# How a Three-Helix Minibinder Meets a DUF458 Domain

The surface covered here is a mixed one. Greasy and aromatic side chains sit beside histidines, charged residues of both signs and loops with exposed backbone. It belongs to a DUF458 domain-containing protein from a Planctomycetota bacterium, and the binder is an 89-residue bundle of helices. Every structure here is a computed model, and every verdict on binding is a prediction drawn from how that modelled interface scores, not a measurement.

Target sequence: MWQTLTGDDVPDIAAAVRALCAGGGKAIHIGTDSKQRALSADYVTVIAVLDPGFGGRILYRRERAPRSRSLAEKLFREVALSLEAAGLLQQQGLEAVTVHVDANGDSKHESSRFVGALSGMVVGHGFHVRIKPEAWCATHVADSIAKDEMHRAA

Starting binder sequence: MSEEEEFEERFSELFRDIFRRLREIRREIKEKKDYKEVSRKVARKFKRAGEVFEKIIAAAFSKDLESLEKLLKEFDEIYEEIRRELRRR

Here is the predicted structure of the unmutated complex.
């Protein structure tokens, strides 16, 4: 179930985003990050609709899964979840979507090994891509929600 | 780009603090709703606090530091008003 930052349910995410984008000039950003735990992982996907100079709207969905077996599995699942959300919006005519990927191109980071493949997935599906350090929707917003310890079962 | 990285890390900490405070308020609202009028006032302020939080996020990633400072003050004022109303019985 998609939610607002105050915890209200958003049962039809595509309709909600389309309403927010009415009038034009909005930027849609989607990012996913996860908190890996001993046996499970919480994946959080964020849709941020920004209205330059006027604010924004943040919608998110949390999904529990088994703990990832590798960095690769974690990163590809995160991108797959973002692409699922982006695809729902694209099917409703919302096309100018930027997908944020929680991976860094700098070779000192282990995730750099996957940046080409992950970016290629995003671009190949027809979306713009951002990676670290510009991927704020994943690295800061989704990450912060995923680390919310008050959300025990979520 | 250590200045941008420092700002973004500080913002992540700020985000989590605000998010946690809103989640705590939502939980308290669910647990302590004995007075319809107080509940209504709190619910309206809580909705506004969420709207201000969304503006804080947008201002932060637009690097609009002047708006960010103003919005953080507005959030704190709303938060304190909610806390006062929740302590009223």
């Amino acid at each position: 179930m998609w939610q607002t930052l105050t915890g209200d349910d958003v049962p039809d995410i595509a309709a909600a985003v389309r309403a927010l984008c009415a009038g034009g000039g909005k930027a849609i950003h989607i990012g996913t990050d996860s908190k890996q735990r001993a046996l499970s992982a919480d994946y959080v996907t964020v849709i941020a609709v920004l209205d330059p100079g006027f604010g924004g709207r943040i919608l998110y969905r949390r999904e529990r899964a088994p703990r990832s077996r590798s960095l690769a599995e974690k990163l590809f699942r995160e991108v797959a979840l973002s692409l699922e959300a982006a695809g729902l919006l694209q099917q409703q005519g919302l096309e100018a979507v930027t997908v944020h990927v929680d991976a860094n191109g700098d070779s000192k980071h282990e995730s750099s090994r996957f940046v080409g493949a992950l970016s290629g997935m995003v671009v190949g599906h027809g979306f713009h891509v951002r990676i670290k350090p510009e991927a704020w929707c994943a690295t800061h917003v989704a990450d912060s929600i995923a680390k919310d310890e008050m959300h025990r079962a979520a | 780009m250590s200045e941008e990285e420092e700002f973004e890390e500080r913002f992540s900490e700020l985000f989590r603090d605000i998010f946690r405070r809103l989640r705590e308020i939502r939980r308290e609202i669910k647990e302590k709703k004995d007075y319809k009028e107080v509940s209504r006032k709190v619910a309206r302020k809580f909705k506004r606090a969420g709207e201000v939080f969304e503006k804080i996020i947008a201002a932060a990633f637009s690097k609009d530091l002047e708006s960010l400072e103003k919005l953080l003050k507005e959030f704190d004022e709303i938060y304190e008003e909610i806390r006062r109303e929740l302590r009223r019985r």

In the starting model, helix 1 of the binder does most of the work. E8 and S12 hydrogen-bond to the target's H140, F15 lies against V141, S144 and I145, and F19 reaches L5, Y60, I145 and D148. R26 holds the backbone of T6 and G7. On helix 2, E54 pairs with the target's R57, while F61 covers W136 and H140. This design is the first current lead.

## Step 1: positions 8, 23 and 26

Three helix 1 swaps come together: E to H at position 8, R to H at position 23 and R to N at position 26. The set is predicted to be strongly deleterious. H8 keeps its hydrogen bond and contact with H140. H23 trades a hydrogen bond to Y60 for one to the backbone of L5. N26 still bonds to the backbone of T6 but loses G7 and the salt bridge with D8. A likely factor is that N, short and uncharged, cannot replace that salt bridge. The starting design stays in the lead.

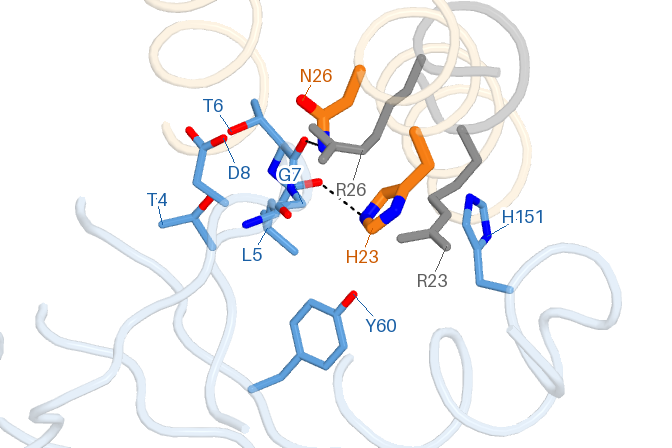
R23H and R26N near target residues L5, T6, G7, D8, Y60 and H151, with the old side chains gray, the new ones orange and the target's residues blue. Throughout, dashed lines are the polar contacts of just the one model drawn; a bond that most other predictions lack is treated as absent in the text.

## Step 2: positions 8, 19, 23 and 61

The swaps are E to K at position 8, F to E at 19 and R to K at 23, all on helix 1, plus F to M at 61 on helix 2. Together they are predicted to weaken binding greatly. K8 gains a salt bridge with D143 but sits near the like-charged K147. K23 exchanges Y60 for M150 and a hydrogen bond to H151, and M61 still covers W136 and H140. E19 abandons L5, Y60 and I145 and lies close to D148. Putting an acid beside an acid, where an aromatic ring had been, probably hurts. The lead is unchanged.

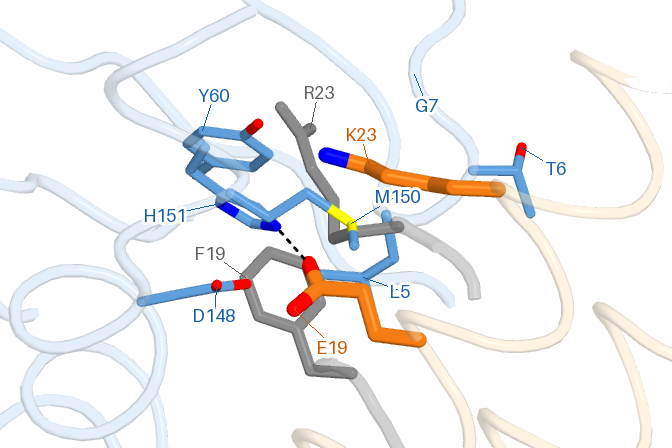
F19E and R23K near target residues L5, Y60, D148, M150 and H151.

## Step 3: position 54

One swap is made alone, E to D at position 54 on helix 2. It is predicted to be beneficial, by a plain margin. Before and after, this residue lies against R57, forms a salt bridge with it and hydrogen-bonds to the backbone of I58. The acid suits the basic R57 in either form, so the listed contacts do not explain why the shorter one does better. D54 is carried forward into the new current lead.

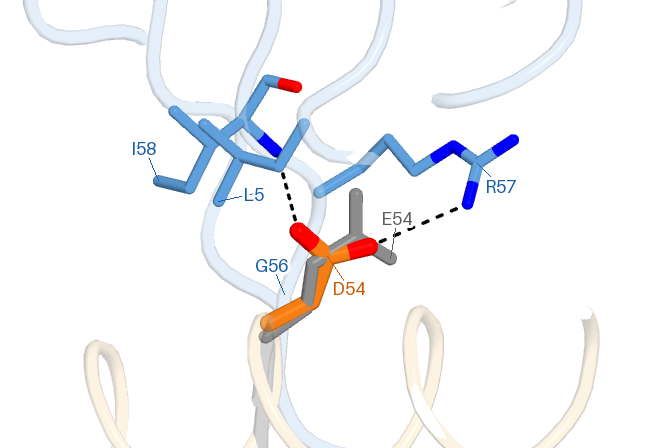
E54D near target residues G56, R57 and I58.

## Step 4: positions 15, 61 and 62

Here F becomes V at position 15 on helix 1, while on helix 2 F becomes H at 61 and S becomes Y at 62. The predicted effect is strongly negative. V15 keeps S144 but loses V141 and I145. H61 swaps H140 for L50 and adds a hydrogen bond to W136, and Y62 finds L50, D51 and P52, where S62 had no steady contact. The binder also shifts in the model, and R23 leaves H151. The smaller V probably fills the greasy patch less well, though the shift blurs the comparison. The lead stands.

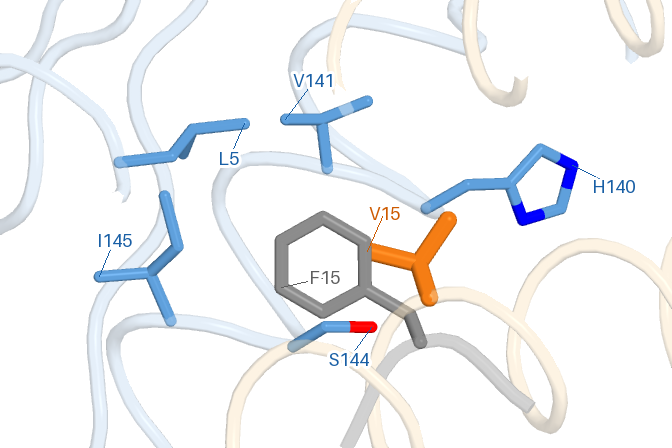
F15V near target residues H140, V141, S144 and I145.

## Step 5: positions 24, 46 and 61

The swaps are E to D at position 24 on helix 1, with F to T at 46 and F to H at 61 on helix 2. This combination is predicted to diminish binding by a large margin. In the lead, E24 rests on M150, F46 on T6, and F61 on W136 and H140. The model gives no trustworthy placement for the new side chains, so their contacts cannot be read and the loss cannot be assigned to any one of them. Nothing is carried forward.

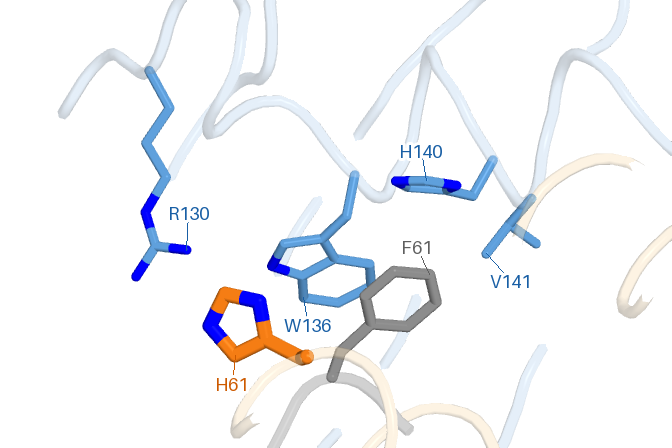
F61H near target residues R130, W136, H140 and V141.

## Step 6: positions 8, 53, 61 and 62

Four swaps arrive at once: E to Q at position 8 on helix 1, and F to A at 53, F to H at 61 and S to Y at 62 on helix 2. The set is predicted to bind more tightly, a plain gain. Q8 stays against H140 and adds a hydrogen bond from its own backbone. A53 gives up most of the contact with L5, which F15 now reaches. H61 covers L50 and W136 and hydrogen-bonds to W136, while Y62 lies against L50 and P52. The new aromatic contact from Y62 may help, but no swap is isolated. All four join the current lead.

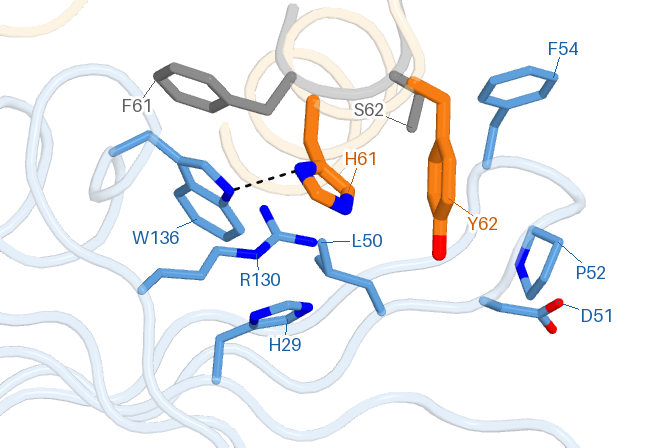
F61H and S62Y near target residues L50, D51, P52, R130 and W136.

## Step 7: positions 20, 23 and 26

On helix 1, R becomes L at position 20, K at 23 and P at 26. The trio is predicted to be deleterious. R20 had only slight contact with M150, and L20 has none that is steady. K23 gains a hydrogen bond to Y60 but drops the salt bridge with D148 and the contact with M150. P26 loses everything R26 held at T6 and G7. Proline has no polar side chain to make those hydrogen bonds, a probable part of the cost. The lead is kept.

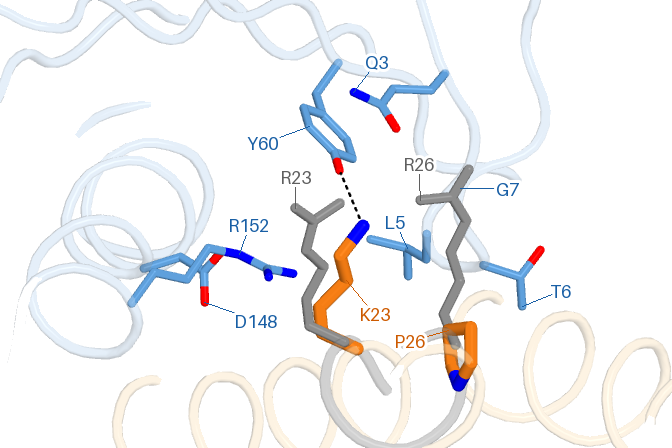
R23K and R26P near target residues T6, G7, Y60 and D148.

## Step 8: positions 16, 23 and 55

This step combines R to H at position 16 and R to Q at 23 on helix 1 with K to E at 55 on helix 2. Binding is predicted to improve plainly. H16 gives up a salt bridge with D143 and most of its contact with S144, but also its closeness to the like-charged K147. Q23 loses the salt bridge with D148, keeps M150, and gains hydrogen bonds to H151 and the backbone of L5. E55, like K55, only grazes F54. The polar, uncharged Q seems to suit this mixed spot, though the three swaps are not separated. H16, Q23 and E55 enter the current lead.

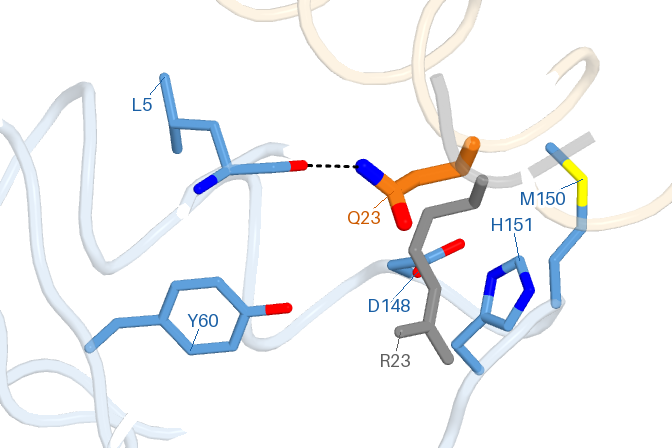
R23Q near target residues L5, Y60, D148, M150 and H151.

## Step 9: positions 4, 47, 58 and 59

The swaps are E to F at position 4 on helix 1, then K to P at 47 and A to S at both 58 and 59 on helix 2. The predicted effect is negative and large. F4 moves from E134, an awkward neighbor for an acid, to P133. S58 settles against G55, while positions 47 and 59 have no steady target contact before or after. The contacts alone do not account for so large a loss; proline tends to disrupt helices, so P47 may disturb the binder itself. The lead remains.

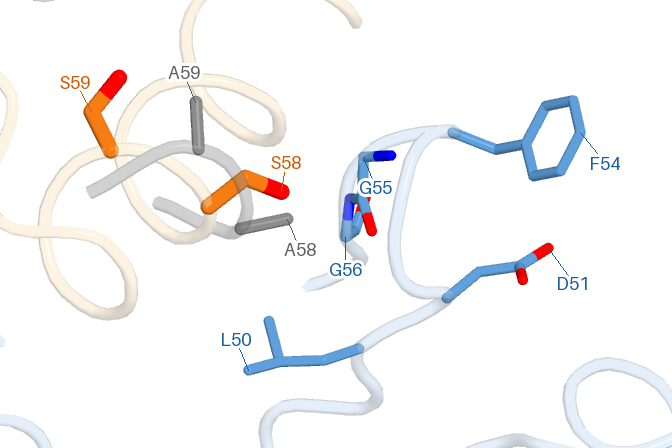
A58S and A59S near target residues L50, F54 and G55.

## Step 10: positions 5, 8, 58 and 61

Helix 1 takes E to K at position 5 and Q to K at 8; helix 2 takes A to V at 58 and H to Y at 61. As a group they are predicted to bind much more weakly. K5 loses P133. K8 gives up its hydrogen bonds to H140 for one to the backbone of P133. V58 lies against G55, and Y61 keeps L50 and W136 but replaces the hydrogen bond to W136 with one to R130. Losing the polar hold on H140 may matter, though four swaps share the result. None is kept.

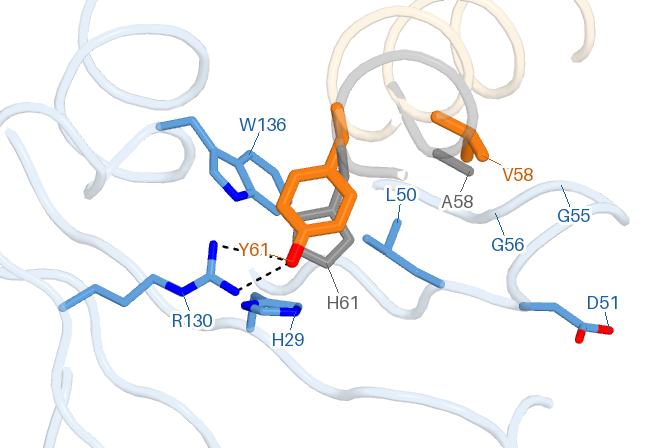
H61Y and A58V near target residues L50, G55, R130 and W136.

## Step 11: positions 11, 54, 55 and 72

The swaps are F to V at position 11 on helix 1, D to E at 54 and E to R at 55 on helix 2, and L to V at 72 on helix 3. They are predicted to diminish binding. V11 loses W136 and nearly all contact with H140. E54, the starting residue restored, keeps the salt bridge with R57 and the bond to the backbone of I58. R55 has only slight contact, and position 72 has none that is steady. The smaller, non-aromatic V11 is a plausible contributor. The lead holds.

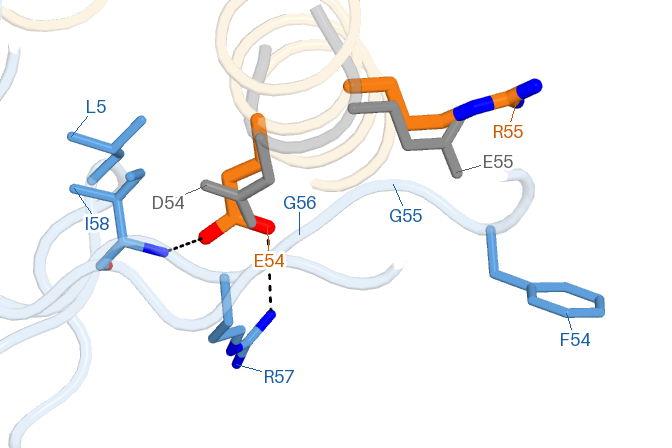
D54E and E55R near target residues F54, G55, G56, R57 and I58.

## Step 12: positions 19, 24, 27 and 55

On helix 1, F becomes V at position 19, E becomes N at 24 and R becomes H at 27; on helix 2, E becomes A at 55. The prediction is weaker binding. V19 keeps S144 and I145 but loses L5 and D148. N24 and H27 both pull back from M150, and A55 drops its slight touch on F54. Smaller side chains probably leave this end of helix 1 less well covered. These swaps are set aside.

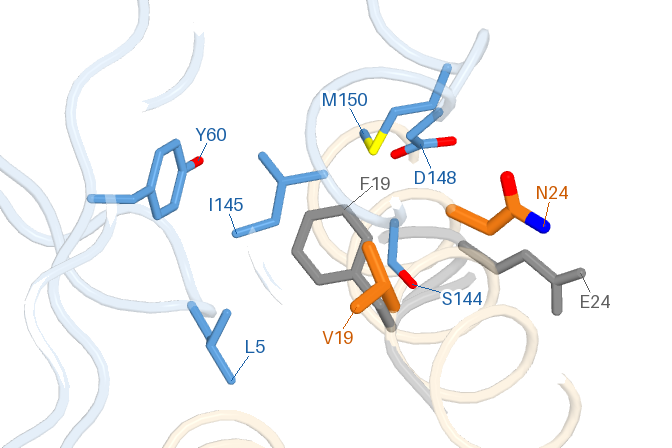
F19V and E24N near target residues L5, S144, I145, D148 and M150.

## Step 13: positions 22, 47, 55 and 58

L becomes R at position 22 on helix 1, while K becomes E at 47, E becomes Q at 55 and A becomes Y at 58 on helix 2. The group is predicted to be highly deleterious. In the lead, L22, E55 and A58 make only light contact, and K47 makes none that is steady. The new side chains cannot be placed reliably, so the model offers no contact-based reason. The bulk of Y at a position held by A is one possible problem. The lead is unchanged.

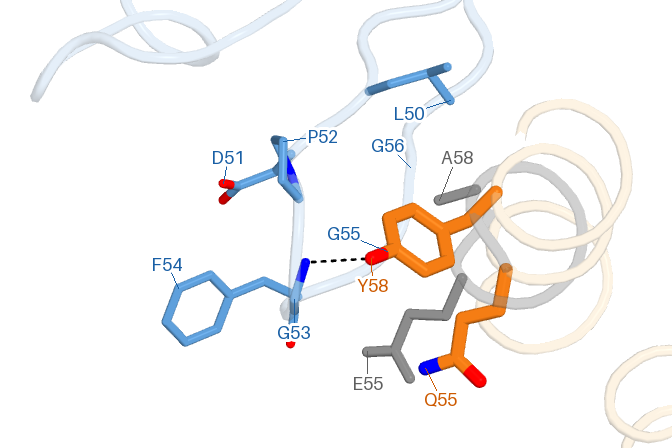
A58Y and E55Q near target residues L50, P52, F54 and G55.

## Step 14: positions 8, 19 and 23

Three helix 1 swaps are tried: Q to M at position 8, F to L at 19 and Q to E at 23. Predicted binding falls sharply. M8 still lies against H140 but without hydrogen bonds. L19 keeps S144 and I145 while losing L5 and D148. E23 holds on to M150 but loses H151 and its bond to the backbone of L5. The lost polar contacts probably contribute, with no way to weigh each swap. The lead stays put.

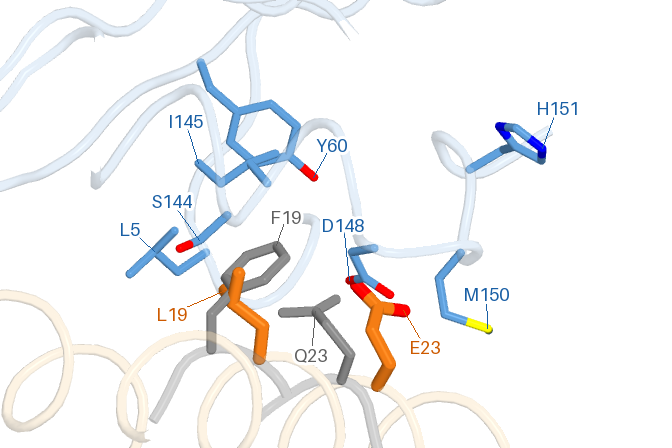
F19L and Q23E near target residues L5, S144, I145, D148, M150 and H151.

## Step 15: positions 47, 51 and 64

K becomes Q at position 47 and E becomes S at 51, both on helix 2, and D becomes N at 64 in the loop that follows. The set is predicted to be essentially neutral. Q47 gains hydrogen bonds to T6 and D8, and position 51 still lacks steady contact. N64 loses F54, while Q23 lets go of M150 and its bond to H151. These gains and losses may cancel. The current lead is retained.

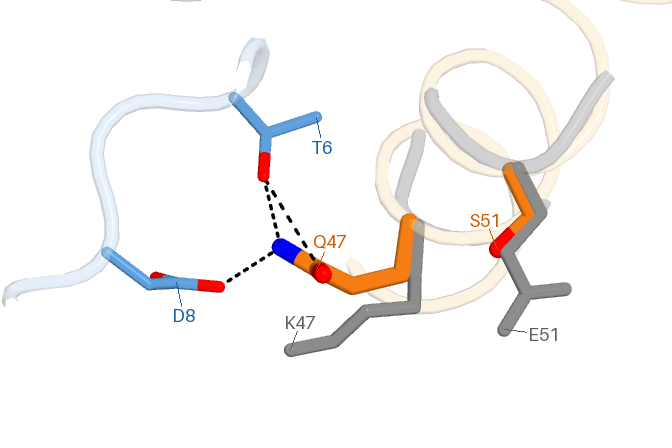
K47Q and E51S near target residues T6 and D8.

## The final design

The best design is the lead formed at step 8. It carries Q8, H16, Q23, A53, D54, E55, H61 and Y62, and is predicted to bind far more tightly than the start.

Final binder sequence: MSEEEEFQERFSELFHDIFRRLQEIRREIKEKKDYKEVSRKVARKFKRAGEVADEIIAAAHYKDLESLEKLLKEFDEIYEEIRRELRRR

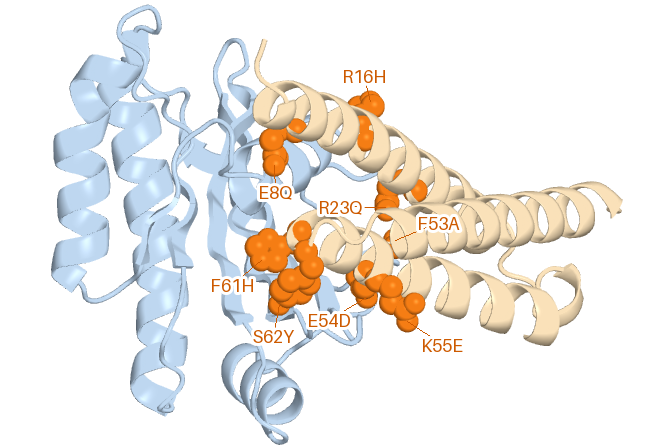
The whole final complex, with the target pale blue, the binder pale orange and the side chains that differ from the start shown as orange spheres.

## What this target wants from a binder

The predictions favor a greasy, aromatic stripe on helix 1. F11, F15 and F19 face the target's W136, H140, V141, S144, I145 and L5, and every smaller or charged replacement tried there sits in a losing set. Between these rings and beyond them, polar side chains fit better. Q is the favored choice at position 8, by H140, and at position 23, by L5 and H151; H, K and either M or E fail there in company with other swaps. R26 is worth keeping for its hydrogen bonds, since N and P both appear in losing sets.

On helix 2, an acid at position 54 answers R57, and D over E is the one preference tested alone. H61 and Y62 cover L50 and reach W136 and P52, but they appear in losing as well as winning sets, so their value depends on the company they keep. Small A58 looks safest, as S, V and Y all arrive with losses.

What to avoid, with the doubt that grouped swaps leave, is an acid near D148, shrinking the helix 1 aromatics, and proline within the helices.